A tryptophan on a β-strand of the target, a histidine kinase sequence from an unclassified Duganella (possibly a single domain of the protein), met side chains from both CDR2 and CDR3 of a designed nanobody. The same site included valines, an isoleucine, several lysines and a stretch of loop. All structures and binding effects described here came from calculation, with no experimental measurement behind them.

Target sequence: MKLLKNLGFGILLSCALLSPVLAGDKGSRDEAVSLTKKAVAFFGANGGAKTYAEINSNPERFVDRDLYVYVIDTKGIILAHGATPKVIGKDLSQVRDADGTYFVQQIIALVTANKAGWVDYKWVNPVTKQIESKSTYVEPIDGLGFAVGVYR

Starting nanobody sequence: QVQLQESGGGLVQAGGSLRLSCAASGRTSSIPSMGWFRQAPGKEREFVATVIFIVDFIVYADFVKGRFTLSRDNAKNMVYLQMNSLKPEDTAVYYCGAQVIFSLSNTPESYDYWGQGTQVTVSS

Here is the predicted structure of the unmutated complex.
Amino acid sequence: MKLLKNLGFGILLSCALLSPVLAGDKGSRDEAVSLTKKAVAFFGANGGAKTYAEINSNPERFVDRDLYVYVIDTKGIILAHGATPKVIGKDLSQVRDADGTYFVQQIIALVTANKAGWVDYKWVNPVTKQIESKSTYVEPIDGLGFAVGVYR
Amino acid sequence: QVQLQESGGGLVQAGGSLRLSCAASGRTSSIPSMGWFRQAPGKEREFVATVIFIVDFIVYADFVKGRFTLSRDNAKNMVYLQMNSLKPEDTAVYYCGAQVIFSLSNTPESYDYWGQGTQVTVSS
Repeated sequence: MKLLKNLGFGILLSCALLSPVLAGDKGSRDEAVSLTKKAVAFFGANGGAKTYAEINSNPERFVDRDLYVYVIDTKGIILAHGATPKVIGKDLSQVRDADGTYFVQQIIALVTANKAGWVDYKWVNPVTKQIESKSTYVEPIDGLGFAVGVYR
Repeated sequence: QVQLQESGGGLVQAGGSLRLSCAASGRTSSIPSMGWFRQAPGKEREFVATVIFIVDFIVYADFVKGRFTLSRDNAKNMVYLQMNSLKPEDTAVYYCGAQVIFSLSNTPESYDYWGQGTQVTVSS
């Protein structure tokens, strides 16, 4: 008389199904434009305060791989940022990228001219944690620049 | 004004480790970044690693990734460089630097305050 349980050889399968995060899967220029226009449409329907809250706090809506939305006014103040919360509320007009480029001043120029366009600069990639070349699409609306960049 | 004081340099055999410290004092509350540079005899000062407080990000020079780790203690206004697997070519004076105006540049010209430096000598 002796019972024996089968003792589970501890099942380690629960961890084996986790895939590594695909850090090298980059967004495209067309995807950046689409995400920007999605944010602009949301702004038109919901107004600024709700839009900034969604950009800042809802990655499922306004973050896609290494694509994220930020919003900047004509003073260079960041109103919303999908990747870097510490810059929200700060004036970035005097920030230079790794090559010395005043990229926020170029964005302000597009917004002031009410002209959509692209601005090239170097910035931290929130996925790879490296400083990379970035091309950022800017769409102006109501004195604001809505921006999404692609890392190259 | 910001004052920077390095410590922790010395002589170590190849393969060994050192931990450098940089204490910042003075008007430190608005410093956007602090970092480490090094200068070997006859060479220009070169970037090693920096912490960029405004974007909460650490950058390493390609040659030191995996061997050196930069960290900070904000309560003490300290930045540390843990150097492991040291090689004779790491022999240099190591300088702590701080920026006044934020830049993502890794060049000495973008840094406004410097410590006196601490000698690191790695013997073979």

Residues are numbered sequentially along each chain, without an antibody numbering scheme. In the starting model, CDR2 of the binder placed Ile54 against target Lys90, Val55 against target Thr84 and Trp123, Phe57 against target Val124 and Lys129, and Val59 against target Ile131. Binder Asp56 formed a salt bridge with target Lys86, which also lay near the like charge of framework Arg72. In CDR3, Phe102 rested on target Val95 and Trp123, while Leu104 met target Asp97, Ala98 and Trp123 and shared a main-chain hydrogen bond with target Arg96. Each variant was made from, and compared with, the best design so far, called the template.

The CDR3 replacement p.Ile101Tyr was predicted to be deleterious. The isoleucine had only grazed target Gln94, and with tyrosine the binder could not be placed reliably. A larger ring may have been hard to accommodate there, and isoleucine stayed.

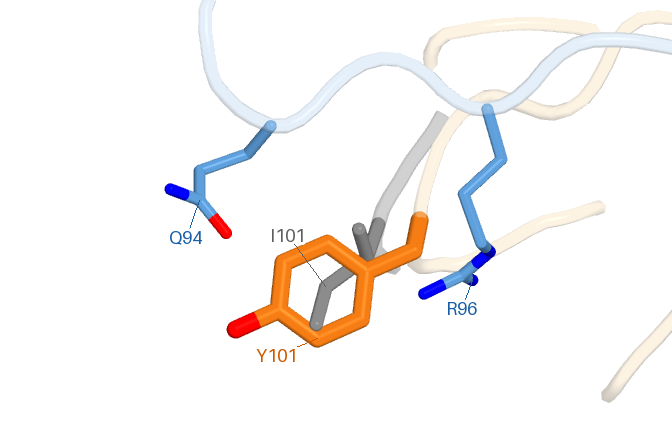
Binder p.Ile101Tyr is shown with the old side chain in gray, the new one in orange, and target Gln94 and Arg96 in blue. In every panel, a dashed line is a polar contact in that particular model; the discussion ignores those that don't recur across predictions.

With p.Phe57Ile in CDR2, the modelled interface improved greatly. Phenylalanine had lain against target Val124 and Lys129, whereas isoleucine met Val124 and Ile131, suggesting that a compact aliphatic group fitted these branched strand residues better than a flat ring. Nearby, binder Phe53 gained a backbone hydrogen bond to target Lys86, and binder Val55 exchanged target Thr84 for Val124. Packing was lost between binder Asp56 and target Lys86, and between binder Val59 and target Ile131. This variant became the template.

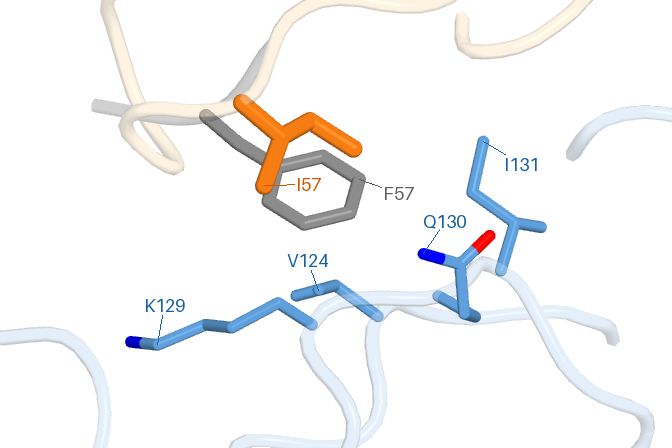
The p.Phe57Ile replacement appears beside target Val124, Lys129, Gln130 and Ile131.

The variant p.Phe53Leu, also in CDR2, ranked worse and was set aside. Both residues made the same backbone hydrogen bond to target Lys86, so the contacts did not explain the difference.

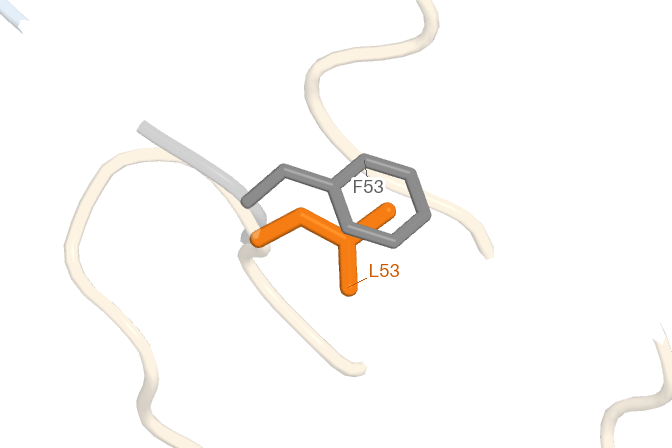
Binder p.Phe53Leu is shown with no target residue near enough to draw.

In CDR3, p.Phe102Leu was predicted to be beneficial. Leucine preserved the packing that phenylalanine had made with target Val95 and Trp123 and added a main-chain hydrogen bond with target Arg96, against which binder Ser103 now also rested. The smaller side chain probably let the two backbones approach while still covering the nonpolar surface. Leu102 joined Ile57 in the template.

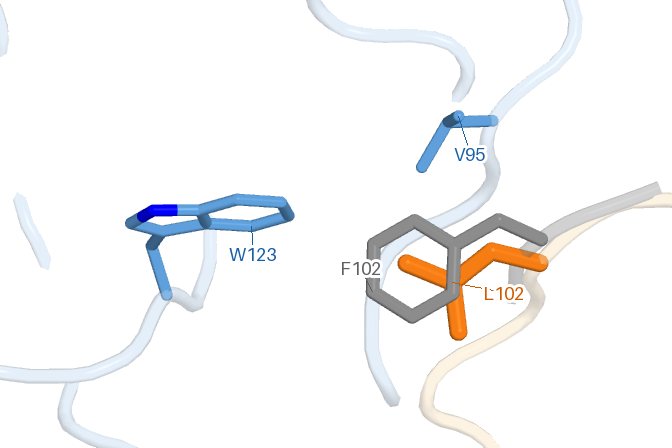
Target Val95 and Trp123 accompany p.Phe102Leu in this view.

The modelled interface deteriorated sharply with p.Ile57His. In the current template, Ile57 touched target Val124, Lys129 and Ile131. Histidine kept Val124 and Ile131 and hydrogen-bonded to the Lys129 backbone, and binder Asp56 regained a salt bridge with target Lys86 that this template lacked. These polar gains apparently could not offset placing a polar ring on an aliphatic patch.

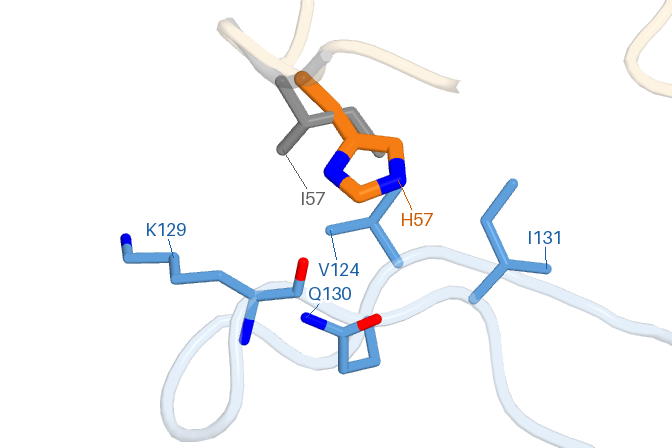
Binder p.Ile57His is drawn with target Val124, Lys129, Gln130 and Ile131.

At the same position, p.Ile57Trp was predicted to be severely damaging. The packing of isoleucine on target Val124, Lys129 and Ile131 gave way to a complex of uncertain geometry. Together with phenylalanine and histidine, this suggested that rings suited the patch poorly, and Ile57 was retained.

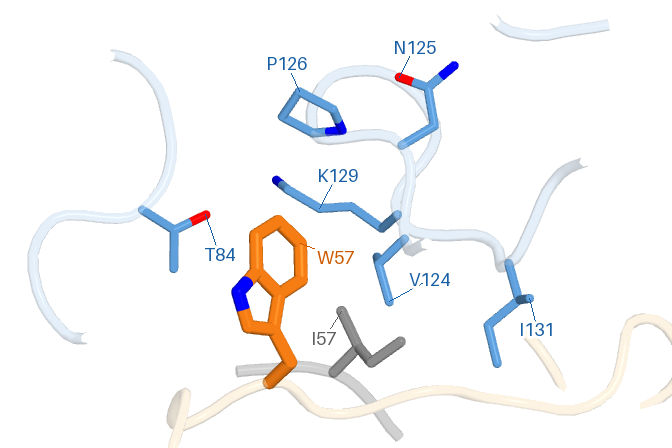
The view of p.Ile57Trp includes target Thr84, Val124, Asn125, Pro126, Lys129 and Ile131.

Further along CDR2, p.Val59Ser ranked far worse. Valine had only brushed target Ile131, and serine had no stable contact with the target. Binder Ile57 also lost its packing on target Ile131, as did binder Ser103 on target Arg96. The valine, which was kept, may therefore have served mainly to support neighbouring residues.

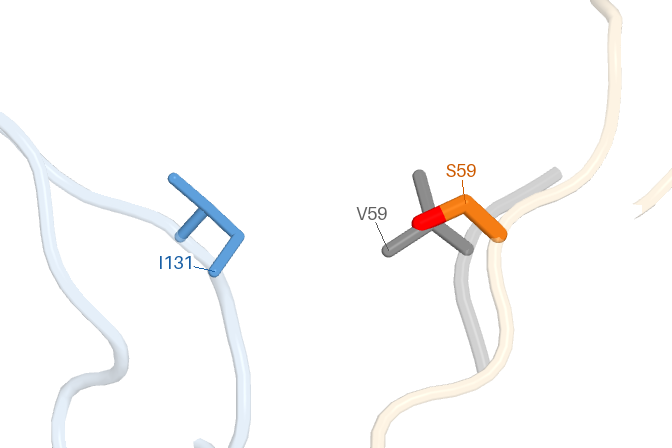
Binder p.Val59Ser is shown near target Ile131.

The replacement p.Leu102Ala was predicted to be very harmful. Leucine had covered target Val95 and Trp123 while bonding to the backbone of target Arg96, but alanine yielded no dependable binding arrangement. A methyl group was presumably too short to reach across that nonpolar surface.

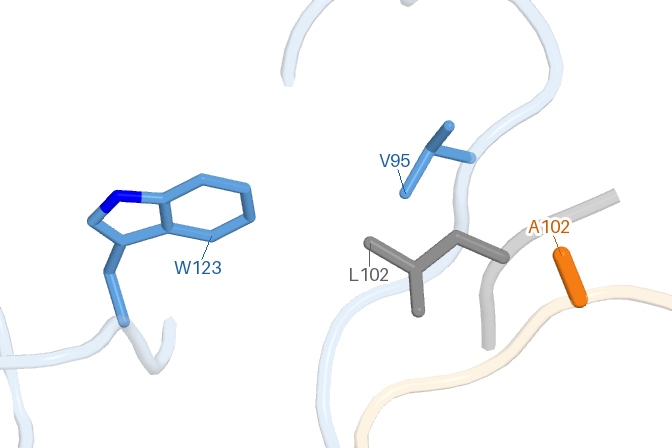
The p.Leu102Ala replacement appears with target Val95 and Trp123.

Shortening a CDR2 side chain through p.Ile54Val was predicted to be deleterious. Isoleucine had made glancing contact with target Thr84, Lys86, Val87 and Lys90, and valine no longer reached Lys90. Even this light touch may have contributed, and the template kept Ile54.

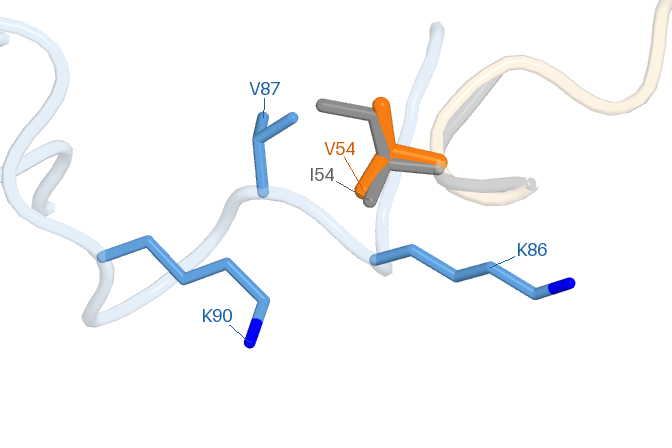
Target Lys86, Val87 and Lys90 are drawn around p.Ile54Val.

The variant p.Leu102Val ranked far worse. The contacts of leucine with target Val95, Arg96 and Trp123 were replaced by no well-defined pose. Valine is nonpolar but shorter, and it branches next to the backbone, so this position seemed to need reach as well as hydrophobicity.

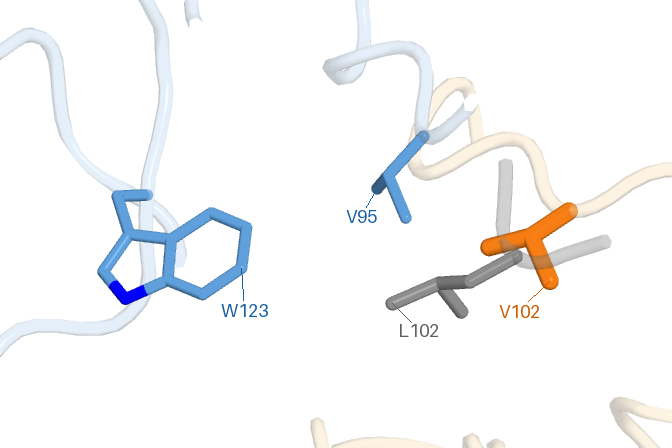
Binder p.Leu102Val is shown alongside target Val95 and Trp123.

For p.Val55Asp in CDR2, the prediction was strongly damaging. Valine had sat against target Trp123 and Val124, whereas the aspartate variant could not be positioned with confidence. Burying a carboxylate there would probably have stripped away its water without supplying a compensating charge.

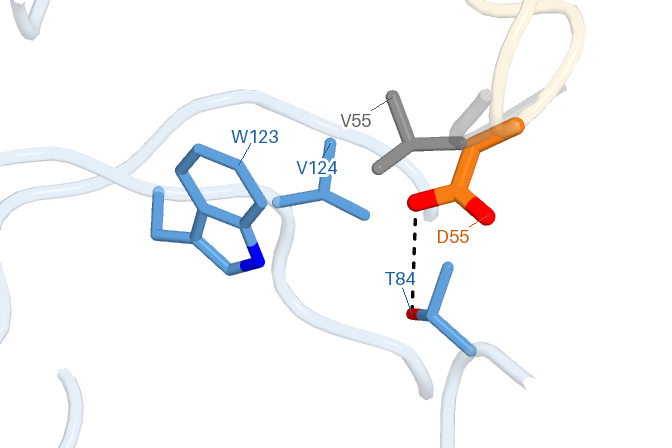
The view of p.Val55Asp includes target Thr84, Trp123 and Val124.

With p.Leu104Phe in CDR3, the modelled interface deteriorated. Like leucine, phenylalanine met target Asp97, Ala98, Trp123 and Ile131 and bonded to the Arg96 backbone, and it also reached target Val95. The contacts gave no evident reason for the decline, although the ring may have fitted less comfortably.

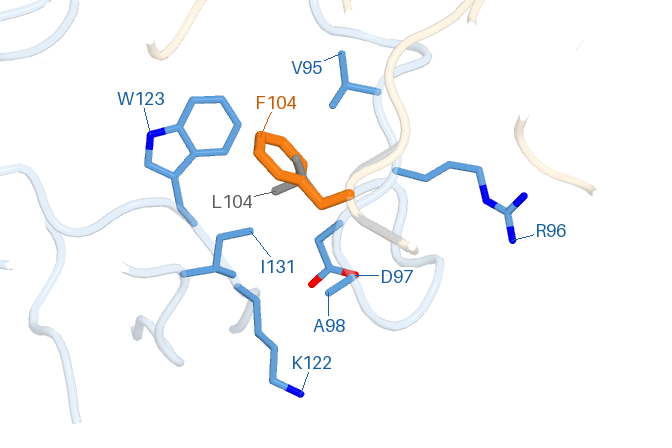
Binder p.Leu104Phe is drawn among target Val95, Arg96, Asp97, Ala98, Lys122, Trp123 and Ile131.

The replacement p.Phe53Gln was predicted to be neutral. Glutamine maintained the backbone hydrogen bond to target Lys86, and the salt bridge from binder Asp56 to that lysine reappeared. A backbone contact can survive a change of side chain, but this left unexplained why glutamine was tolerated when leucine was not. The template retained Phe53.

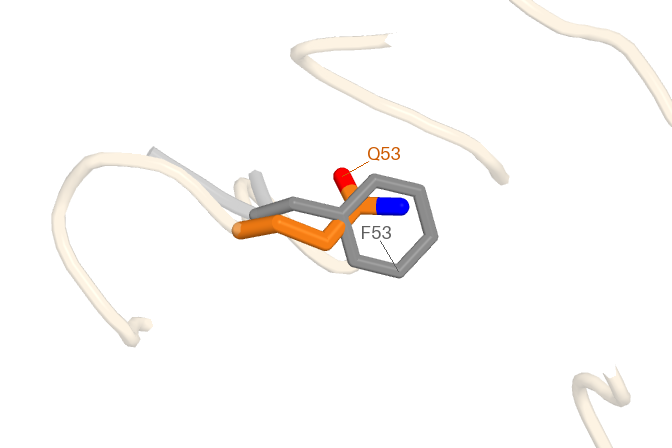
The p.Phe53Gln replacement appears without target residues, none being close enough to draw.

Introducing a charge with p.Leu104Glu was predicted to be highly deleterious. Leucine had lain among target Asp97, Ala98, Trp123 and Ile131, and glutamate left the placement of the binder unresolved. A largely nonpolar setting and repulsion from target Asp97 were both plausible causes.

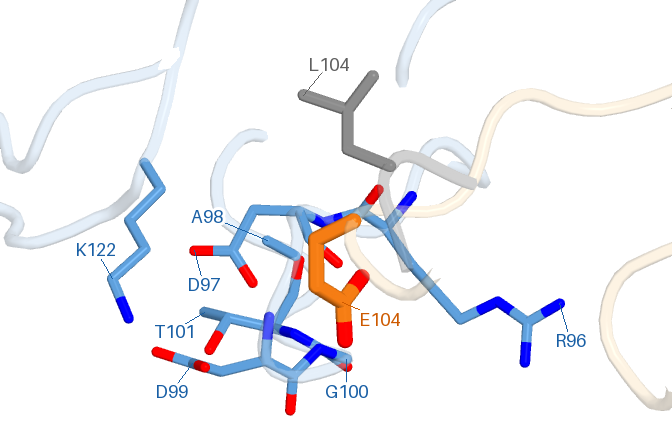
The p.Leu104Glu variant is laid onto the template's pose beside target Arg96, Asp97, Ala98, Asp99, Gly100, Thr101 and Lys122.

In CDR1, p.Pro32Ile ranked far worse. Neither residue made lasting contact with the target, so the interface offered no direct explanation. Proline restricts the backbone and may have helped to hold the binding loops in shape.

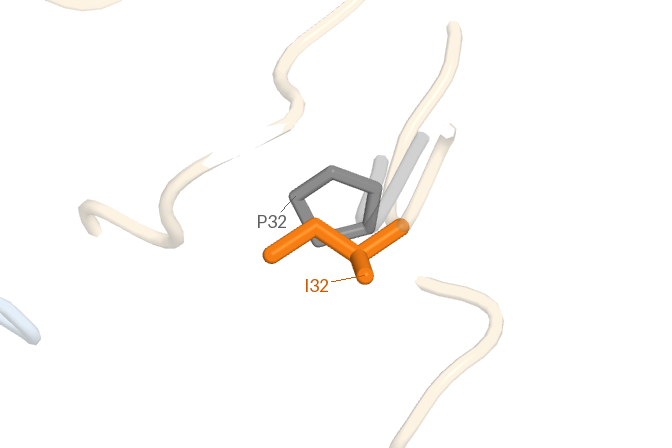
Binder p.Pro32Ile is shown with no target residue within drawing distance.

The isomeric replacement p.Leu104Ile was predicted to be very harmful. Isoleucine nevertheless kept the main-chain bond with target Arg96 and the same packing partners, target Asp97, Ala98, Trp123 and Ile131. The contacts could not account for the loss, though moving the branch toward the backbone may have strained the fit. Leu104 remained.

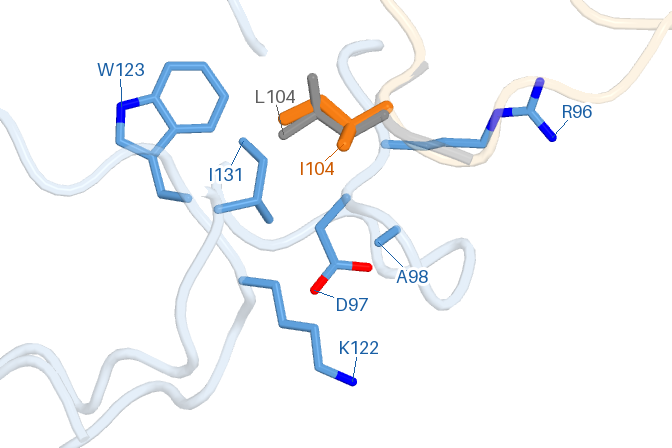
Target Arg96, Asp97, Ala98, Lys122, Trp123 and Ile131 surround p.Leu104Ile in this view.

Lengthening a CDR2 side chain through p.Val55Leu was predicted to be advantageous. Leucine rested on target Trp123 and Val124, as valine had, and binder Asp56 recovered its salt bridge with target Lys86. That bridge had also appeared in neutral and harmful variants, so fuller coverage of the nonpolar patch was perhaps the better explanation. Leu55 was carried into the template.

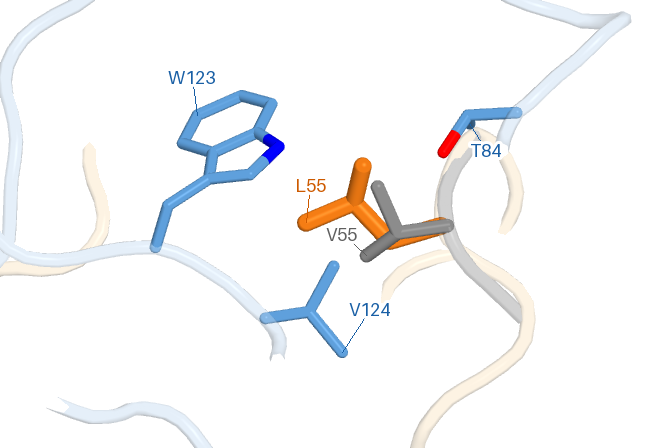
Binder p.Val55Leu is shown beside target Thr84, Trp123 and Val124.

The reversion p.Leu102Phe ranked worse. In this template, leucine touched target Val95 and bonded to the backbone of target Arg96. Phenylalanine kept Val95, added target Trp123 and brought binder Leu104 onto target Ile131, but the hydrogen bond from position 102 was lost. As in the opposite exchange, the better design was the one with that bond, which suggested that it outweighed the extra packing.

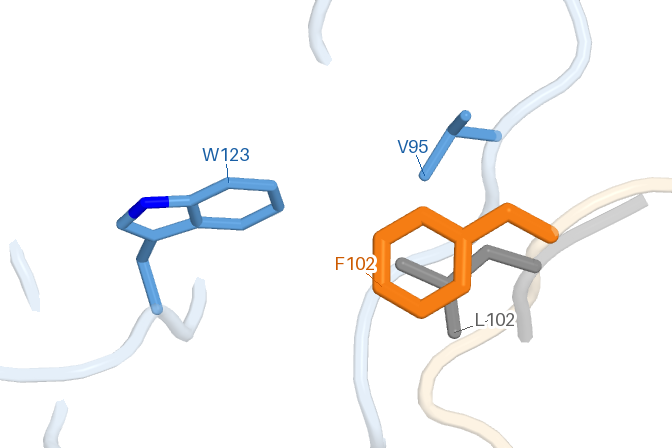
The p.Leu102Phe replacement is drawn with target Val95 and Trp123.

The best design overall combined p.Val55Leu, p.Phe57Ile and p.Phe102Leu. It ranked far better than the starting nanobody, and its interface was predicted with confidence.

Final nanobody sequence: QVQLQESGGGLVQAGGSLRLSCAASGRTSSIPSMGWFRQAPGKEREFVATVIFILDIIVYADFVKGRFTLSRDNAKNMVYLQMNSLKPEDTAVYYCGAQVILSLSNTPESYDYWGQGTQVTVSS

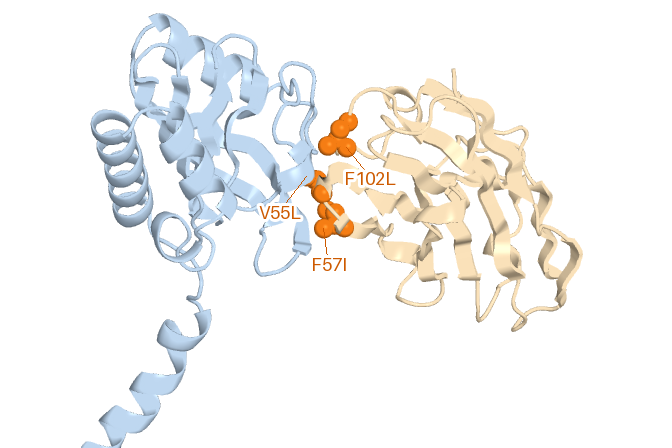
The whole final complex shows the target in pale blue, the binder in pale orange, and the side chains that differ from the start as orange spheres.

Against this target, the predictions favored aliphatic side chains of closely matched shape around Trp123. In CDR2, that meant leucine at binder position 55, on target Trp123 and Val124, and isoleucine at 57, on target Val124, Lys129 and Ile131. In CDR3, it meant leucine at 102, on target Val95, and leucine at 104, on target Asp97, Ala98 and Trp123, with both backbones hydrogen-bonded to that of target Arg96. Around this core, the Asp56 carboxylate and Phe53 backbone of the binder engaged target Lys86, while binder Ile101 and Ser103 rested on target Gln94 and Arg96, respectively. The models also favored keeping binder Pro32, Ile54 and Val59, despite their slight or absent contact.

The predictions disfavored acidic residues at binder positions 55 and 104, rings at 57, 101, 102 and 104, side chains shorter than leucine at 102, and even leucine's isomer at 104. Extra contacts alone were a poor guide: the preferred side chains appeared to be those large enough to cover the nonpolar surface yet compact enough to let CDR3 pair with the backbone of the target loop.